# Substitutions in an antibody Fv against a bacterial plasmid stabilization protein

The target, a bacterial plasmid stabilization protein: MPVYTVLWEKGTKHDLKTLGRKAAEHIREAVETKLAHDPRQGKQLQGDFKPPLWSYRTGVYRVIYTITDSELVIWVVRVGHRKEVYRKL

The starting Fv, numbered sequentially along each chain: VH: QVQLLESGAELARPGASVKLSCKASGYSITTHFMQWVRQRPGQGLEWIGAIVALVNMIRYSQKFKGKATLTADTSSSTASMQLSSLASEDSAVYYCAREDEVIDYWGQGTSVTVSS VL: DIQMTQSPSSLSASLGGKVTITCKANQDISDYLAWYQHKPGKGPRLLIYYASNLFSGISSRFSGSGSGRDYSFSISNLEPEDAATYYCLQSYSMTPTFGGGTKLEIK

In silico complex, binder last:
């Protein structure tokens, strides 16, 4: 499996700041060391999202992202606590 | 410095289509969302949709699905919006705007007038 | 969609005075709230982002505050150039929504 490049949508900077430093460090590490190596371990979300959105669980946090196989890119679009993140969609 | 230059005013008949362009300079449109917003006469601002070229992510307001089609051409640094099946209700000023964490820079607006 | 209720829809104030405009979201938007100034014939101008941060180059006469669902925007020491329509915008969700706008007249 190729390793995907992780890119973060600009607004996720504020998402991570809101969660706090330790949460942000945990989430970045999990995405870069685990999700990037197996992008489809997350769950594909229902809805008419184009491209499809995925959700990756790490602790109480959720990472919302897209997978672009042709570019080997994961684009993280939202991050948040499990109860709150889906309201950002 | 960031600049967004929108195409000139459009006069169209009902049922026609128009394509509005927004040429960006001072940053890359590949990794930044371009937002589209309109203002009908006497009304407030309405969000239409957004596009980012890197992953071809396109989002539309439900109201504008089927009305607006967003595209981006990274080689010319130009985002475009096609408005189809024009009606008098589509007469408005249309804006493009860059998003960098927040929507921070706007074009000057393009007036679209639909008349019979 | 997240609904933004902006109040008042219009107001009139004297030079040198102060005005306050409010926006209320129908859910917590965690400070994902910006304020824009819009004058006819021009594109909107960003004034305040993330509820309270003054955008680069914007006068400190403009200020924002609030949290959760309730946000306020104020202009102090009103100048003639402040006559405009002002909008809040939430960007918490992937489908941003504007408040209805507040038309400010300077008398």
């Amino acid at each position: 499996m190729p390793v995907y490049t992780v890119l973060w949508e600009k607004g996720t900077k504020h998402d991570l700041k809101t969660l706090g430093r330790k949460a942000a460090e945990h989430i970045r590490e999990a995405v870069e060391t685990k999700l990037a190596h197996d992008p489809r371990q997350g769950k594909q979300l229902q809805g008419d999202f184009k491209p499809p959105l995925w959700s990756y669980r790490t602790g109480v946090y959720r990472v919302i992202y897209t997978i672009t196989d042709s570019e080997l890119v994961i684009w993280v679009v939202r991050v948040g606590h499990r109860k709150e993140v889906y309201r950002k969609l | 410095q960031v600049q967004l230059l929108e195409s000139g005013a459009e006069l169209a008949r009902p049922g026609a289509s128009v394509k509005l362009s927004c040429k960006a300079s001072g940053y890359s449109i590949t990794t930044h969302f371009m937002q589209w917003v309109r203002q009908r006469p006497g009304q407030g601002l309405e969000w239409i949709g957004a596009i980012v070229a890197l992953v071809n992510m396109i989002r539309y307001s439900q109201k504008f699905k089927g009305k607006a089609t967003l595209t981006a051409d990274t080689s010319s640094s130009t985002a475009s919006m096609q408005l189809s099946s024009l009606a008098s209700e589509d007469s408005a000023v249309y804006y493009c705007a860059r998003e960098d964490e927040v929507i921070d820079y706007w074009g000057q607006g393009t007036s679209v007038t639909v008349s019979s | 969609d997240i609904q933004m209720t902006q109040s008042p829809s219009s107001l009139s104030a004297s030079l040198g005075g102060k005005v306050t405009i409010t926006c209320k979201a129908n859910q917590d938007i965690s400070d994902y709230l910006a304020w824009y100034q819009h004058k006819p014939g021009k594109g909107p101008r960003l004034l305040i982002y993330y509820a309270s941060n003054l955008f680069s180059g914007i006068s400190s006469r403009f200020s924002g505050s609030g949290s959760g669902r309730d946000y306020s925007f104020s202009i102090s020491n009103l100048e003639p150039e402040d006559a405009a329509t002002y909008y809040c915008l939430q960007s918490y969700s992937m489908t941003p929504t504007f408040g209805g706008g507040t038309k400010l007249e300077i008398k």

Every structure and every change in binding described here is a computed prediction, not a measurement.

Round 1. Heavy-chain I58M and light-chain Y50L replace an isoleucine that grazes the target's K50 and a tyrosine that rests on its H14. Predicted binding is about the same, and the starting design remains the incumbent. M58 makes a backbone hydrogen bond with K50, while light-chain Y92 loses one to the target's R78. L50 still covers H14, suggesting that this contact does not require an aromatic ring.

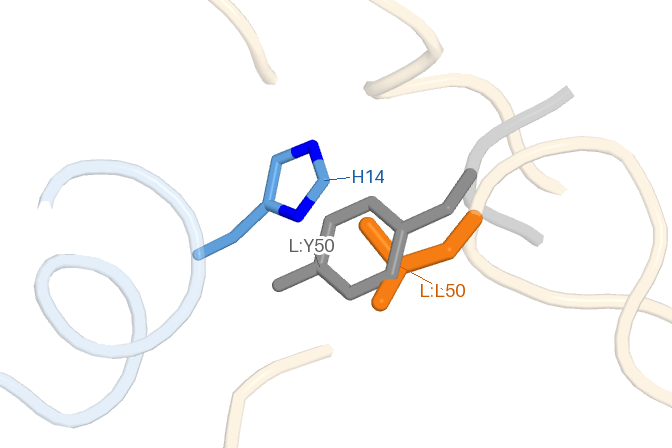
Light-chain Y50L beside the target's H14, with the old side chain gray, the new one orange and the target blue. Dashes in these pictures mark polar contacts in a single prediction; some don't hold up in repeat predictions, and the text doesn't count them.

Round 2. Heavy-chain F33Q comes with light-chain Y50E+M94W. F33 lies against the target's E9 and Y50 against H14, while M94 contacts R78 and L89 and pairs its backbone with that of K88. The predicted loss is large, and no reliable complex emerges. Tryptophan may be too bulky at 94, or glutamate a poor cover for H14, but the effects cannot be separated.

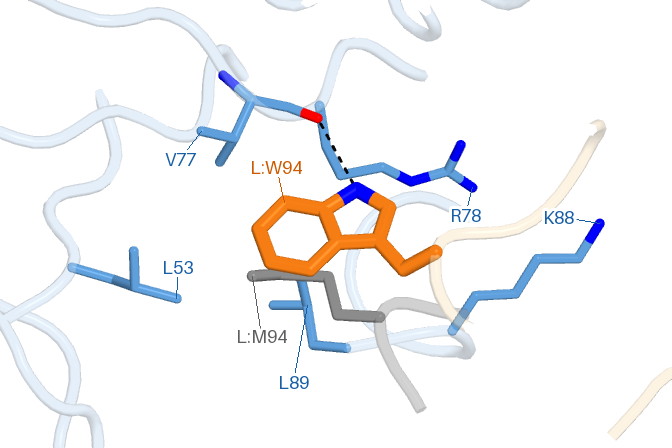
Light-chain M94W among the target's L53, V77, R78, K88 and L89.

Round 3. Heavy-chain M57E and light-chain Y32R introduce two charges. M57 sits on the target's P51, T66 and V77, and Y32 lies on H14 and hydrogen-bonds to D15. The variant is predicted to bind much more weakly. It docks differently, with E57 hydrogen-bonding to the target's Y61 and H81 and R32 near the like-charged R82. Glutamate probably suits the largely nonpolar patch around V77 poorly, though R32 may share the blame.

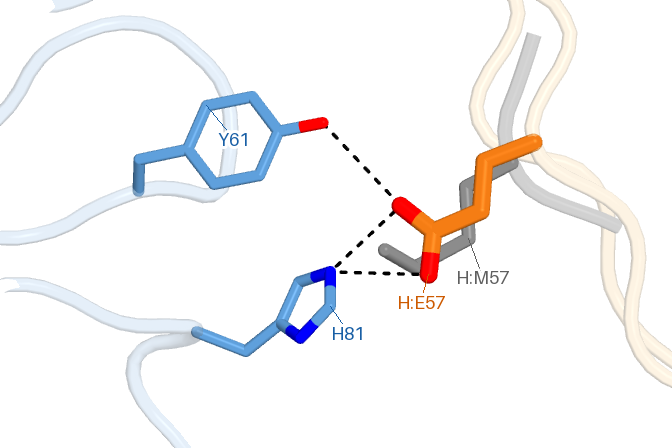
Heavy-chain M57E with the target's Y61 and H81, the old binder laid onto the new pose.

Round 4. Heavy-chain V52W joins light-chain Y32R+Y50T. V52 touches the target's W75, and both tyrosines touch H14, with Y32 also bonding to D15. The combination is computed to be strongly unfavorable. The model cannot place the antibody with confidence, so crowding at W75 and the removal of both rings from H14 are only possible explanations.

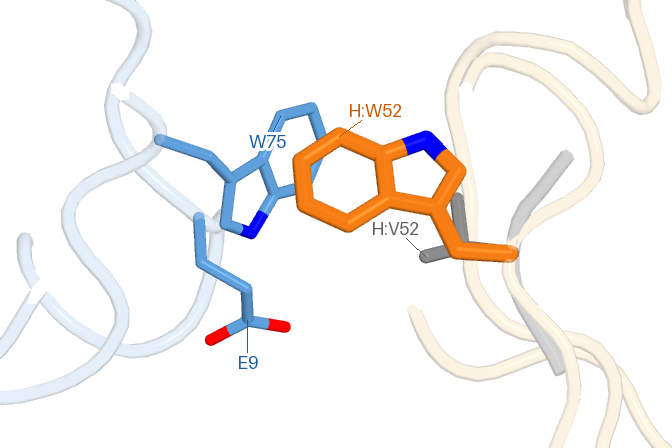
Heavy-chain V52W near the target's E9 and W75, laid onto the incumbent's pose.

Round 5. Heavy-chain H32Y+E101H is combined with light-chain Y50H. H32 and E101 both contact the target's K10, E101 forms a salt bridge with K13, and Y50 meets H14. Predicted binding is far weaker, with no dependable pose. Histidine cannot supply the negative charge that complements these helix lysines, which may be part of the cause.

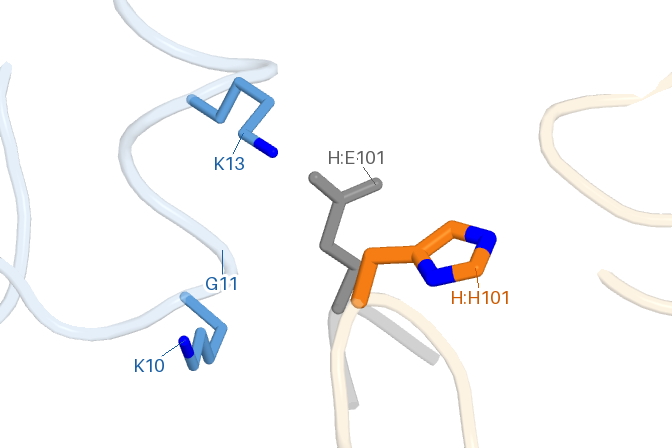
Heavy-chain E101H near the target's K10, G11 and K13, laid onto the incumbent's pose.

Round 6. Heavy-chain V55D and light-chain S91T alter a valine resting on the target's W75 and a serine that only brushes R78. Together they are predicted to be very harmful, and the docking becomes uncertain. Aspartate is the likelier cause, since placing a charge against a tryptophan means giving up favorable contact with water.

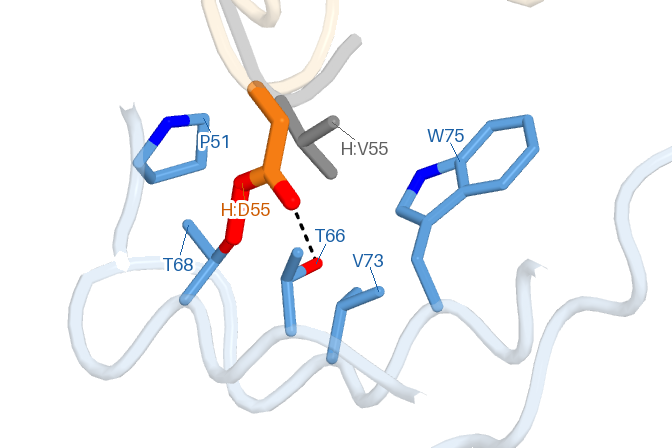
Heavy-chain V55D among the target's P51, T66, T68, V73 and W75.

Round 7. Light-chain D31S+Y32W changes neighbors in CDR-L1. D31 hardly reaches the target's H14, whereas Y32 lies on it and hydrogen-bonds to D15, including its backbone. The result is a predicted loss. S31 remains peripheral, and W32 contacts G11 and H14 but makes no bond to D15. The larger ring apparently does not compensate for the tyrosine's hydrogen bonds.

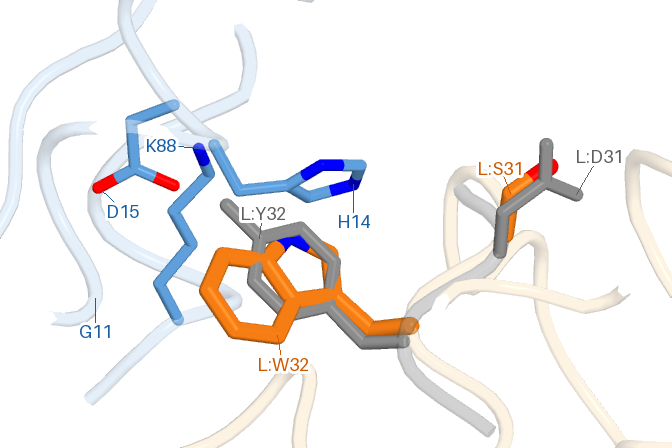
Light-chain D31S+Y32W with the target's G11, H14, D15 and K88.

Round 8. Heavy-chain E99Q accompanies light-chain Y92F+M94R. E99 sits near the target's like-charged E9. Y92 contacts R87 and K88 and hydrogen-bonds to R78 and E84, while M94 touches R78, K88 and L89. The set is predicted to be helpful and becomes the incumbent. Q99 makes no lasting contact, and F92 keeps everything but the E84 bond. R94 lies on V77 and L89, retaining the backbone bond to K88. Heavy-chain R59 gains a salt bridge with E9 and L54 reaches the target's E71, although some contacts, including the K13 salt bridge, drop out. Relief of repulsion at E9 is a plausible reason, but no substitution is tested alone.

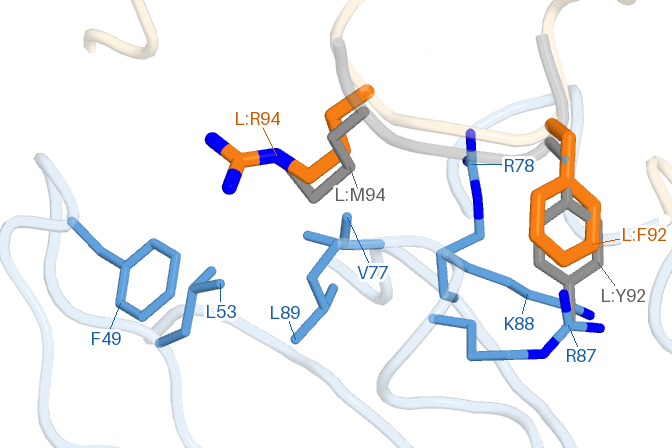
Light-chain Y92F+M94R with target residues including V77, R78, R87, K88 and L89.

Round 9. Light-chain S30G+S93T replaces a serine whose backbone bonds to the target's H14 and another that now just skims R78 and K88. Predicted binding is stronger, and both substitutions are carried forward. G30 has no stable contact, but neighboring D31 now lies against H14 and hydrogen-bonds to it. T93 rests on K88 and bonds to R78 through its backbone. Glycine's flexibility and threonine's extra methyl group may each help a loop settle.

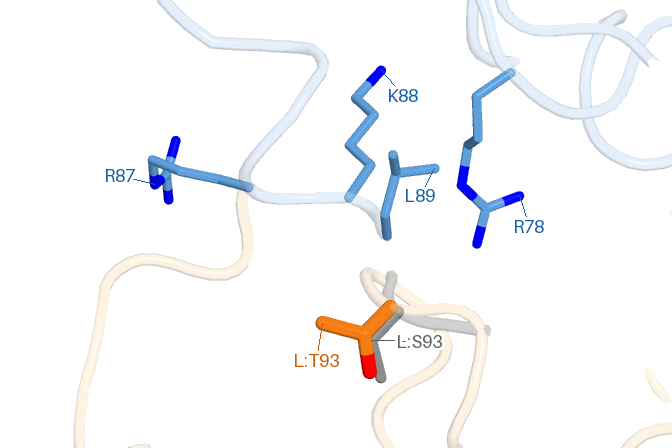
Light-chain S93T beside the target's R78, R87, K88 and L89.

Round 10. Heavy-chain L54V and light-chain R94K each shorten a side chain. L54 contacts the target's E71, and R94 now spans F49, V77 and L89 while bonding to the K88 backbone. These conservative substitutions bring a large predicted loss and no trustworthy pose. Lysine retains the charge, so shape or reach at one or both positions probably matters.

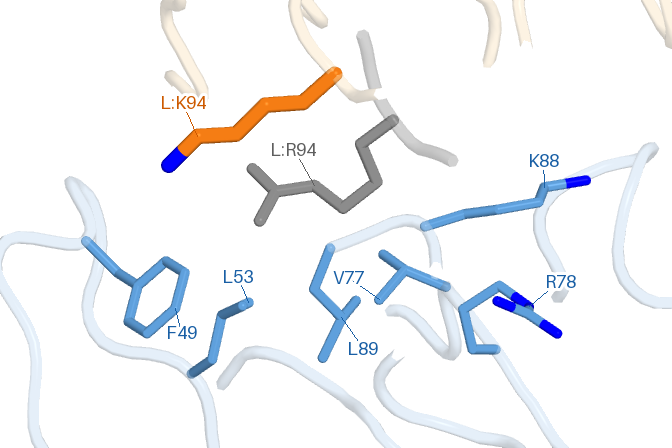
Light-chain R94K with target residues including F49, V77, K88 and L89.

Round 11. Heavy-chain N56L is paired with light-chain Y32R. N56 is marginally in contact with the target's P51, while Y32 covers H14 and hydrogen-bonds to D15 and K88. The pair is computed to be highly unfavorable. L56 stays at the margin. R32 keeps H14, bonds to the G11 backbone and forms a salt bridge with D15, but also approaches the positive R78. That repulsion, along with contacts lost at E9 and E71, may outweigh the new bridge.

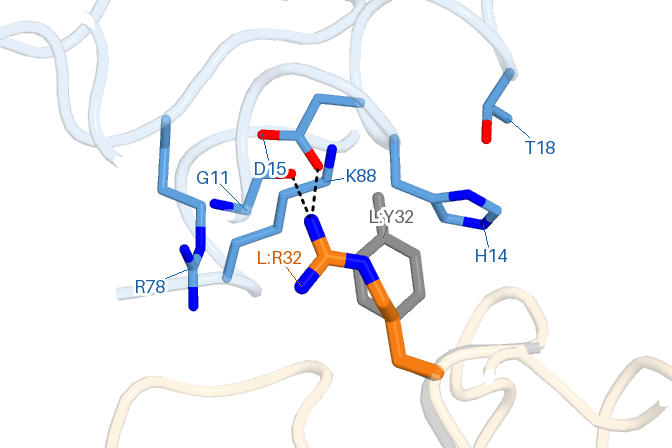
Light-chain Y32R with target residues including G11, H14, D15 and R78.

Round 12. Heavy-chain I29F+F33T changes an isoleucine with no consistent target contact and the phenylalanine that started out against the target's E9. This variant is predicted to bind more tightly and takes over as the incumbent. Neither new residue holds a contact. Heavy-chain T31 reaches the target's W75 and light-chain F92 reaches E84, while the E9 salt bridge and two backbone bonds to R78 disappear. The contacts do not clearly explain the gain, which may reflect a reshaped CDR-H1.

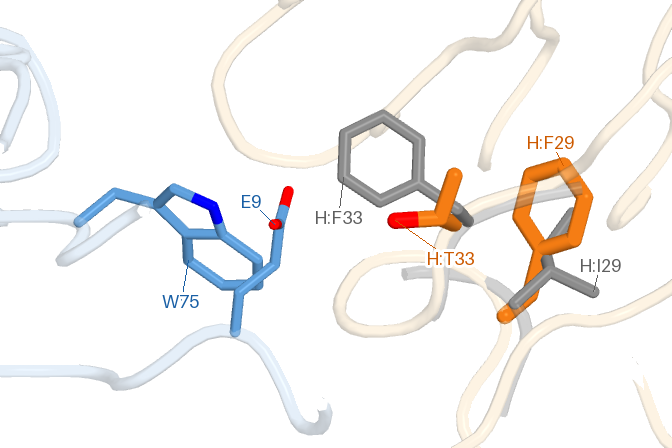
Heavy-chain I29F+F33T with the target's E9 and W75.

Round 13. Heavy-chain M57E is tried with light-chain Y32F. M57 now covers the target's P51, W75 and V77, and Y32 lies on H14 and bonds to D15 and K88. Predicted binding is much weaker, without a credible pose. A charge on the nonpolar patch and the missing tyrosine hydroxyl could both contribute.

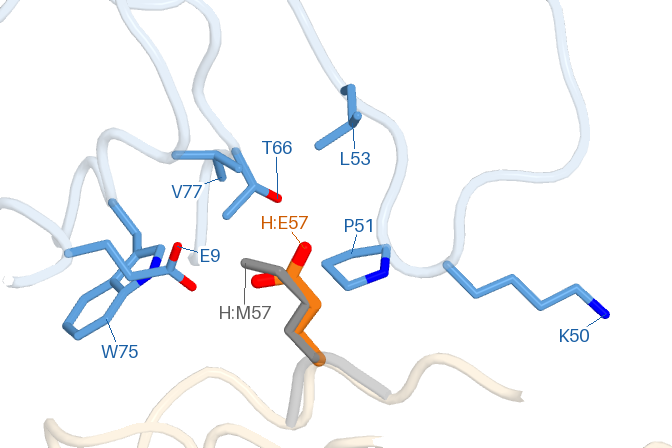
Heavy-chain M57E near target residues including P51, W75 and V77, laid onto the incumbent's pose.

Round 14. Heavy-chain T33Y and light-chain F92Y place tyrosines at two sites. T33 has no regular partner, while F92 lies along the target's E84, R87 and K88 and bonds to R78 through its backbone. The pair is predicted to be harmful. Y33 contacts and hydrogen-bonds to the target's E9, and Y92 adds a bond to E84, yet packing is lost at K10, W75 and H14. The new bonds may come at the expense of the overall fit.

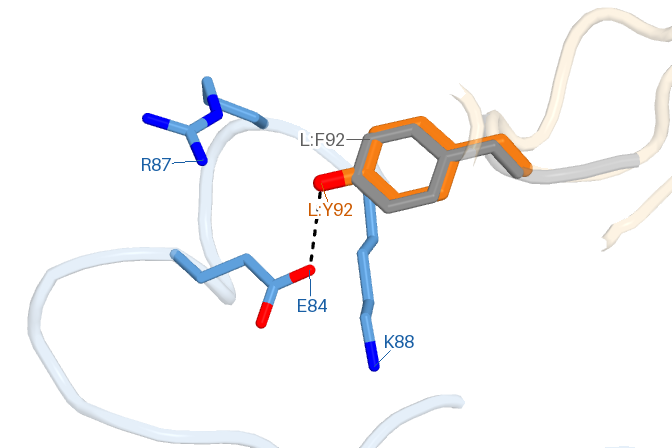
Light-chain F92Y beside the target's E84, R87 and K88.

Round 15. Heavy-chain L54G+E101L replaces the leucine on the target's E71 and the glutamate that contacts K10 and again bridges to K13. A large predicted loss follows, with no convincing complex. Glycine leaves no side chain to pack and leucine cannot pair with a lysine's charge, so either could be responsible.

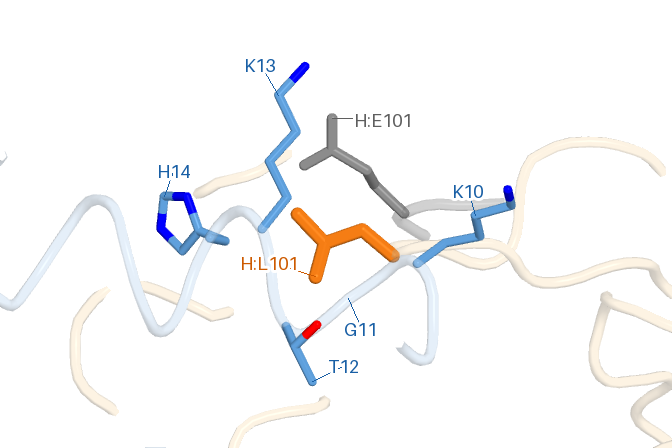
Heavy-chain E101L near target residues including K10, K13 and H14, laid onto the incumbent's pose.

The best design is the one from round 12, carrying heavy-chain I29F+F33T+E99Q and light-chain S30G+Y92F+S93T+M94R. It has a confidently modelled interface and is predicted to bind far more tightly than the starting Fv.

Its sequence: VH: QVQLLESGAELARPGASVKLSCKASGYSFTTHTMQWVRQRPGQGLEWIGAIVALVNMIRYSQKFKGKATLTADTSSSTASMQLSSLASEDSAVYYCARQDEVIDYWGQGTSVTVSS VL: DIQMTQSPSSLSASLGGKVTITCKANQDIGDYLAWYQHKPGKGPRLLIYYASNLFSGISSRFSGSGSGRDYSFSISNLEPEDAATYYCLQSFTRTPTFGGGTKLEIK

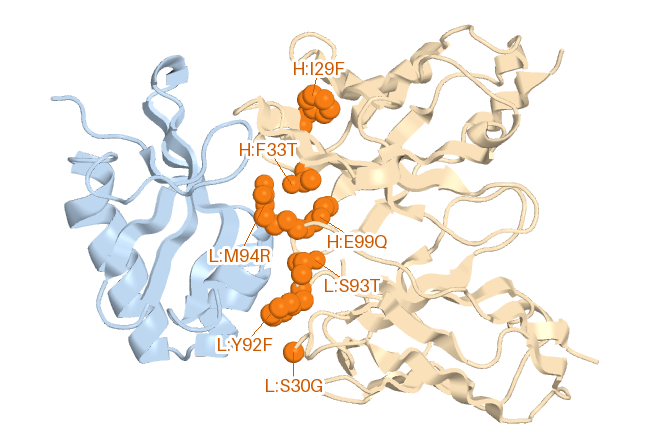
The final complex, with the target pale blue, the binder pale orange and side chains that differ from the start as orange spheres.

Because substitutions were always combined, the preferences at single positions are inferences. On the target's P51, W75 and V77, the predictions favor nonpolar heavy-chain V52, V55 and M57, with L54 reaching E71. Along the target's helix, they favor acidic heavy-chain E101 at K10 and K13, and light-chain Y32, whose ring covers H14 while its hydroxyl is available to D15 and K88. Near the target's C-terminus, they favor light-chain F92 along E84, R87 and K88 and the long R94 on V77 and L89, with backbone bonds to R78 and K88. Near the target's E9, they lean toward a neutral residue at heavy-chain 99 and a small one at 33.

The predictions argue against acids at heavy-chain 55 or 57, shortening heavy-chain L54, removing the charge of heavy-chain E101, and replacing light-chain Y32, especially with arginine. They also caution against judging a substitution by an added hydrogen bond or salt bridge, since contacts elsewhere can give way.